The target is a YkuS family protein from Bacillota.

Target sequence: MNKRVIIEDSLRNHIKFLKQSGYHIHEVDSLKNTDQLDSFDYDAIVVANSDNIPMDATSFRPGAPIVEASDKTPEEVFNILRGRY

Starting nanobody, numbered sequentially like the target: QVQLVESGGGLVQAGGSLRLSCAASGRTDSIALMGWFRQAPGKEREIVGAILWKGGSTYYADSVRGRVTISRDYAQNTVYLQMNSLKPEDTAVYYCAAQRKGDVFTFGPDGPYAYWGQGTQVTVSS

All structures and binding effects here are computed rather than measured, and may be mistaken.

## Mutant 1

What does D103N do to the starting nanobody? It is predicted to strengthen binding, and the mutant becomes the parent. This CDR3 residue rests against target Ile80 as either Asp or Asn, so the contacts do not explain the gain. A neutral amide may suit that hydrophobic neighbor better than a charged carboxylate.

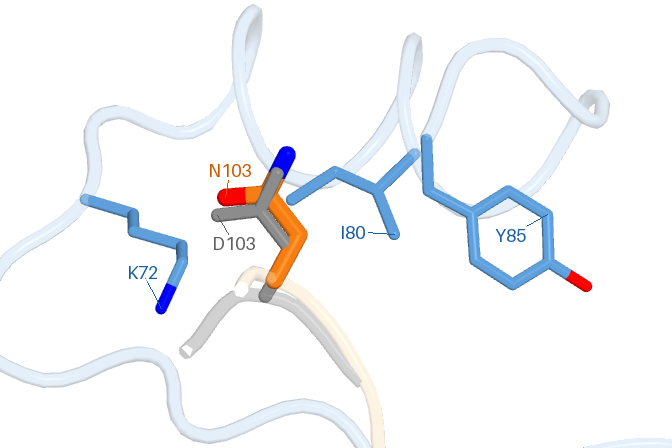
D103N near target Lys72, Ile80 and Tyr85, with the old side chain gray, the new one orange and target residues blue. The close-ups each come from a single predicted structure, whose polar contacts are dashed; the text follows the consensus of the predictions, so the two can differ.

## Mutant 2

How does T58R in CDR2 fare? It is predicted to be harmless but no help, so the parent stays. Arg loses the side-chain hydrogen bond from Thr to the target Met55 backbone but keeps the backbone-to-backbone bonds with target Met55 and Ala57. The main chain seems to matter most here.

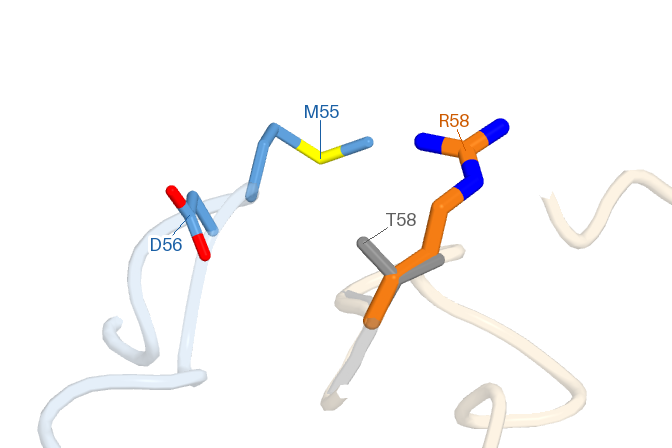
T58R beside target Met55 and Asp56.

## Mutant 3

What follows from K101P+N103D in CDR3? The pair is computed to be unfavorable and is dropped. Neither Lys nor Pro at 101 holds a steady target contact, and residue 103 still touches target Ile80. Undoing the earlier gain at 103 could account for the loss, leaving the effect of proline unknown.

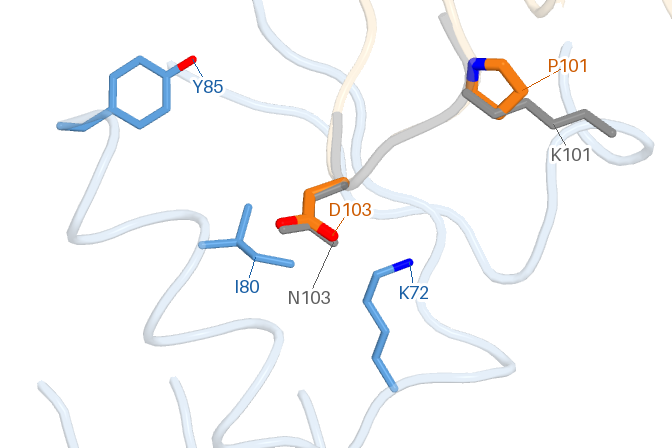
N103D, from K101P+N103D, near target Lys72, Ile80 and Tyr85.

## Mutant 4

What is the effect of T106K in CDR3? It is predicted to improve binding and is carried forward. Thr donates a hydrogen bond to the backbone of target Ala64, whereas Lys lies against target Pro65. The long hydrocarbon stem of lysine may suit the proline ring well enough to outweigh the lost bond.

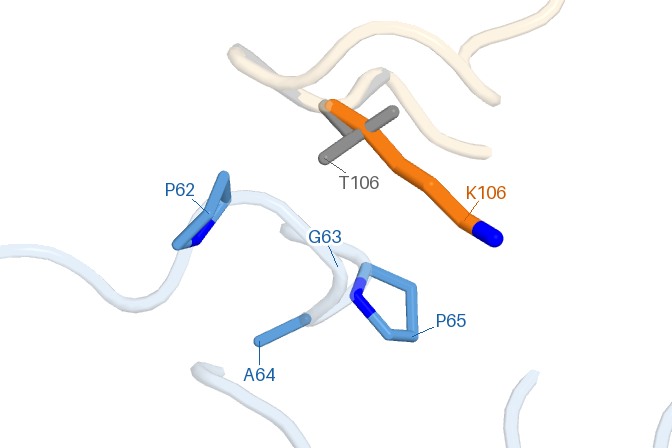
T106K beside target Pro62, Gly63, Ala64 and Pro65.

## Mutant 5

What happens with Y59Q in CDR2? It is predicted to weaken binding sharply, and the parent stays. Tyr sits against target Thr58 and Pro62. Gln keeps Pro62 and hydrogen-bonds to the backbone of target Ala57 and Phe60, but binder Ser57 loses its hold on target Ile53, Pro54 and Met55. New contacts elsewhere, including a salt bridge from binder Lys101 to target Asp51, do not compensate. The aromatic ring may help seat CDR2.

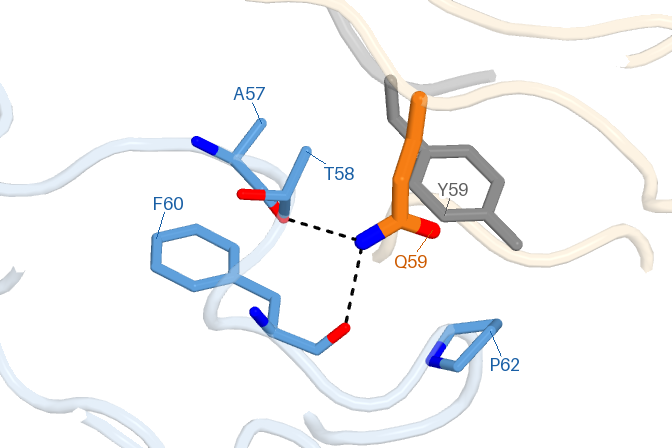
Y59Q among target Ala57, Thr58, Phe60 and Pro62.

## Mutant 6

How does G55Y+F105H compare with the parent? It is predicted to be very harmful and is discarded. In the parent, CDR2 Gly55 grazes target Met55, while CDR3 Phe105 nestles against target Ile53 and Ile66. The mutant cannot be placed reliably on the target. Added bulk at 55 or a more polar ring at 105 could be responsible.

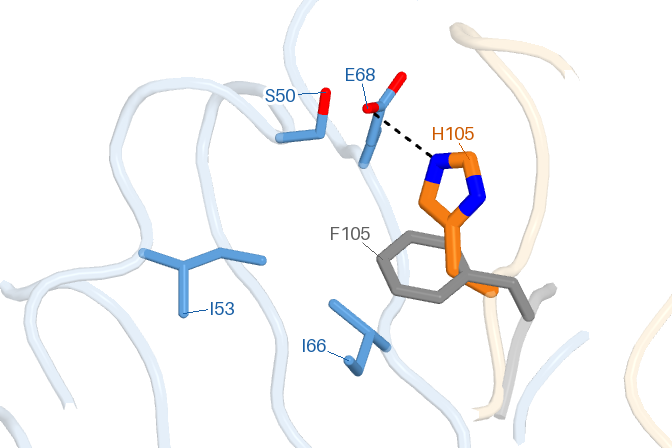
F105H, from G55Y+F105H, with target Ser50, Ile53, Ile66 and Glu68.

## Mutant 7

What about S57F+V104I? This pair is computed to be highly unfavorable and is not kept. The parent's CDR2 Ser57 hydrogen-bonds to the backbone of target Ile53 and Pro54, and its CDR3 Val104 touches target Pro65. No dependable binding arrangement emerges for the mutant. Phe cannot supply the serine's hydroxyl, a plausible cause, though the larger side chain at 104 may contribute.

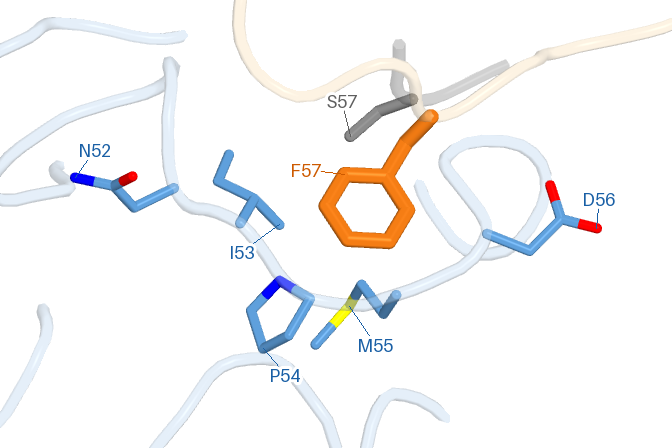
S57F, from S57F+V104I, beside target Asn52, Ile53, Pro54, Met55 and Asp56.

## Mutant 8

Where does F105L+G108P in CDR3 lead? It is predicted to impair binding severely, so the parent stands. Leu105 keeps the backbone bond to target Ile66 but loses the ring's packing against target Ile53 and Ile66. Pro108, which has no backbone NH, only brushes target Pro62, where Gly made a backbone hydrogen bond. The binder shifts, and its Thr58 loses its bonds to target Met55. Either mutation could drive this.

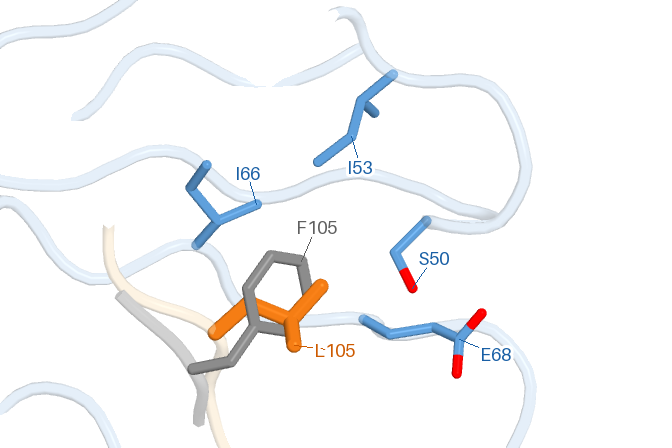
F105L, from F105L+G108P, with target Ser50, Ile53, Ile66 and Glu68.

## Mutant 9

What comes of G56L+F107I? Binding is predicted to weaken greatly, and the pair is dropped. CDR2 residue 56 hardly reaches target Met55 as either Gly or Leu. In CDR3, Phe107 spans target Ile53, Ala57, Phe60 and Ile66; Ile keeps only the last two, while adding a backbone bond to target Gly63. Binder Ser57 and Thr58 also lose hydrogen bonds. Ile may underfill this hydrophobic patch, although G56L could share the blame.

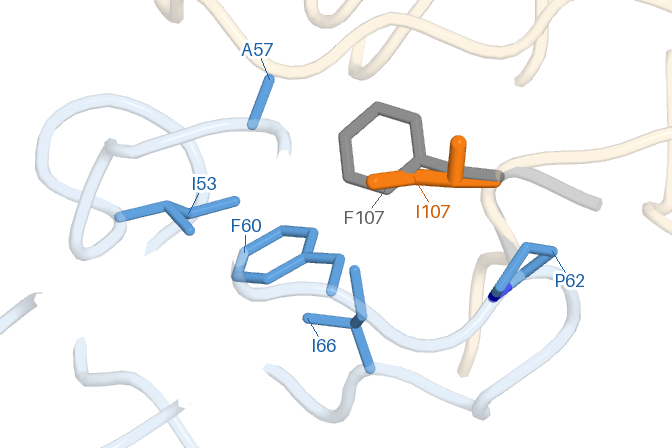
F107I, from G56L+F107I, among target Ile53, Ala57, Phe60, Pro62 and Ile66.

## Mutant 10

How does S57I+K106F turn out? It is predicted to be very harmful and is set aside, with no trustworthy placement on the target. The mutations remove the CDR2 hydroxyl that bonds to target Ile53 and Pro54, and the CDR3 lysine that lies on target Pro65. The result echoes the other hydrophobic replacement of binder Ser57, but neither is tested alone.

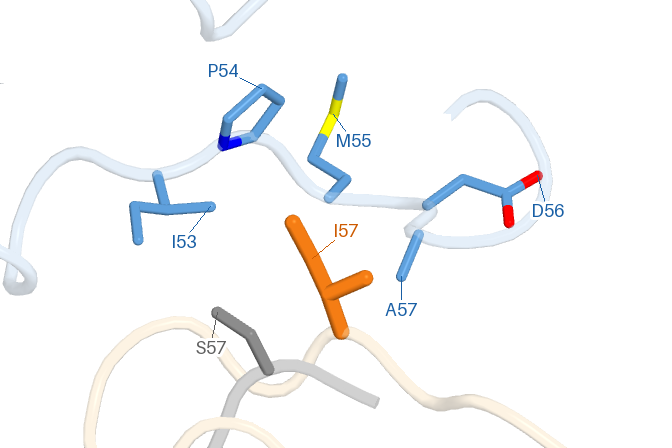
S57I, from S57I+K106F, beside target Ile53, Pro54, Met55, Asp56 and Ala57.

## Mutant 11

What does G55K in CDR2 do? It is computed to be unfavorable, and the parent stays. Where Gly only skims target Met55, Lys touches target Ile53 and hydrogen-bonds to target Asn33 and the backbone of target Ile53 and Met55. However, binder Ser57 loses its bonds to target Ile53 and Pro54. A large side chain at 55 seems to displace a more useful set of contacts.

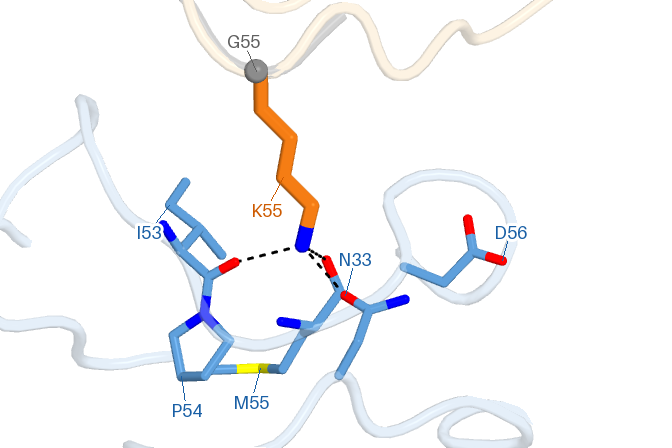
G55K near target Asn33, Ile53, Pro54, Met55 and Asp56, with the old binder laid onto the new pose.

## Mutant 12

How does F107N in CDR3 affect the complex? It is predicted to impair binding drastically and is discarded. Phe covers target Ile53, Ala57, Phe60 and Ile66, whereas the Asn mutant has no reliable position on the target. A small polar amide is probably a poor match for this nonpolar surface, and here the single mutation isolates the importance of Phe107.

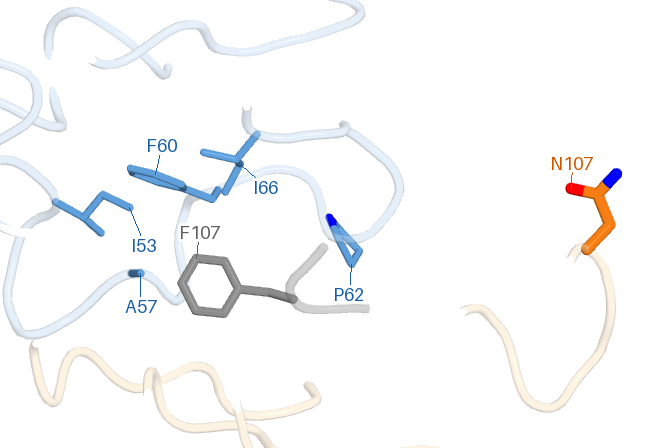
F107N, laid onto the parent's pose, among target Ile53, Ala57, Phe60, Pro62 and Ile66.

## Mutant 13

What is the result of T58I+V104S? The pair is predicted to be helpful, and this mutant becomes the parent. In CDR2, Ile58 gives up the threonine's side-chain hydrogen bond but keeps the backbone bonds to target Met55 and Ala57. In CDR3, Ser104 only brushes target Pro65, Ile66 and Val67, where Val rested on Pro65. Binder Ser57 gains contact with target Ile53, and binder Lys106 with target Gly63. The loops may settle more snugly, but neither mutation can be credited alone.

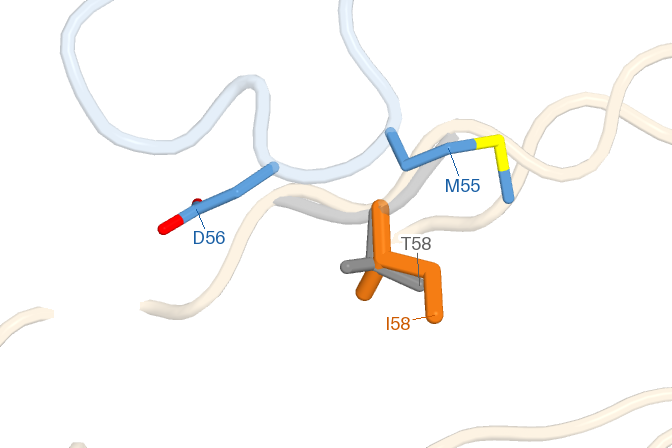
T58I, from T58I+V104S, beside target Met55 and Asp56.

## Mutant 14

What does Y59Q do in this new parent? It is again computed to be highly unfavorable and is not kept. Gln touches target Phe60 in place of Thr58 and Pro62. Backbone bonds from binder Ile58 to target Met55 and from binder Tyr60 to target Thr58 disappear, and a new salt bridge between binder Lys54 and target Asp51 does not make up for them. The ring again appears to support its neighbors.

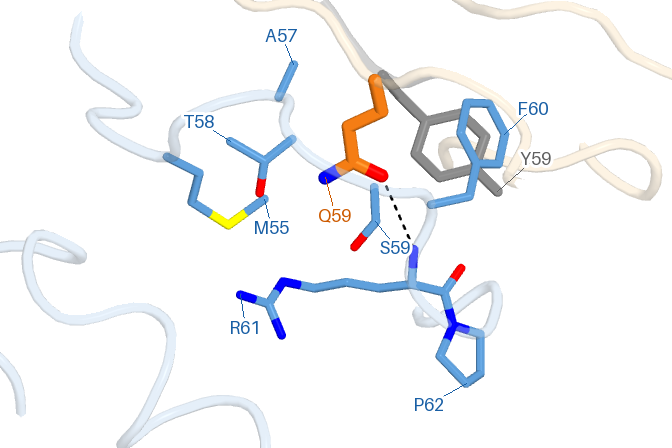
Y59Q near target Met55, Ala57, Thr58, Ser59, Phe60, Arg61 and Pro62.

## Mutant 15

And Y59Q+G111A? This pair is predicted to weaken binding greatly, so the parent stays. The mutant cannot be positioned with confidence. CDR3 Gly111 has no steady target contact in the parent, and losing the Tyr59 ring from target Thr58 and Pro62 probably suffices to explain the result.

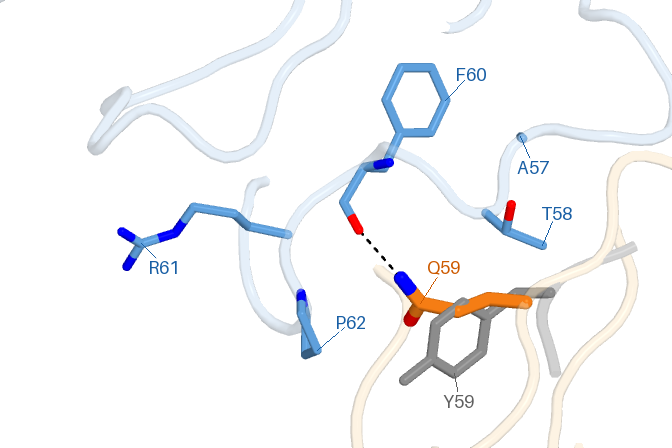
Y59Q, from Y59Q+G111A, near target Ala57, Thr58, Phe60, Arg61 and Pro62.

## Mutant 16

How does M34V in CDR1 fare? It is predicted to leave binding about the same and is not adopted. Neither Met nor Val makes a lasting contact with the target, which fits the lack of effect.

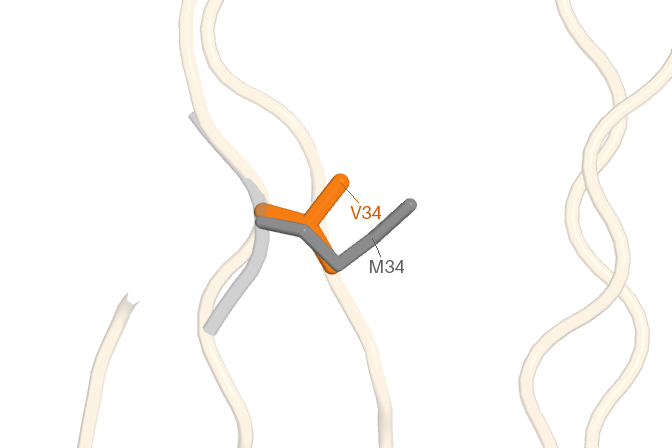
M34V, with no target residue close enough to be drawn.

## What the predictions favor

The best design is mutant 13, carrying T58I+D103N+V104S+T106K. It has a confidently modelled interface and is predicted to bind far better than the starting nanobody.

Final sequence: QVQLVESGGGLVQAGGSLRLSCAASGRTDSIALMGWFRQAPGKEREIVGAILWKGGSIYYADSVRGRVTISRDYAQNTVYLQMNSLKPEDTAVYYCAAQRKGNSFKFGPDGPYAYWGQGTQVTVSS

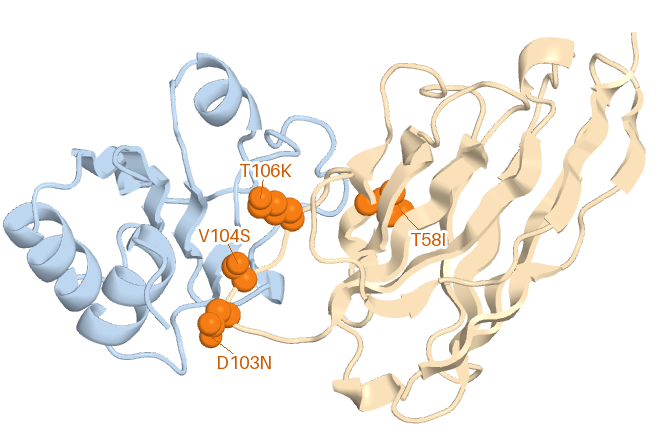
The whole final complex, with the target pale blue, the binder pale orange and the side chains that differ from the start as orange spheres.

In CDR3, the predictions favor large hydrophobic rings: Phe107 on target Ile53, Ala57, Phe60 and Ile66, and, on evidence from paired mutations only, Phe105 on target Ile53 and Ile66. Around them, they favor neutral Asn103 against target Ile80 and Tyr85, long Lys106 along target Gly63 and Pro65, and Gly108 for its backbone bond to target Pro62.

In CDR2, they favor aromatic Tyr59 on target Thr58 and Pro62, and small, polar Ser57 bonding to the backbone of target Ile53 and Pro54. Binder position 58 works through its backbone and accepts varied side chains, with Ile favored in combination with Ser104.

The predictions argue against bulk at binder position 55, hydrophobic replacements for Ser57, Gln at 59, Asp at 103 and smaller or polar residues in place of the two phenylalanines. New hydrogen bonds and salt bridges are not predicted to pay when they come at the cost of CDR2's existing bonds to the target backbone.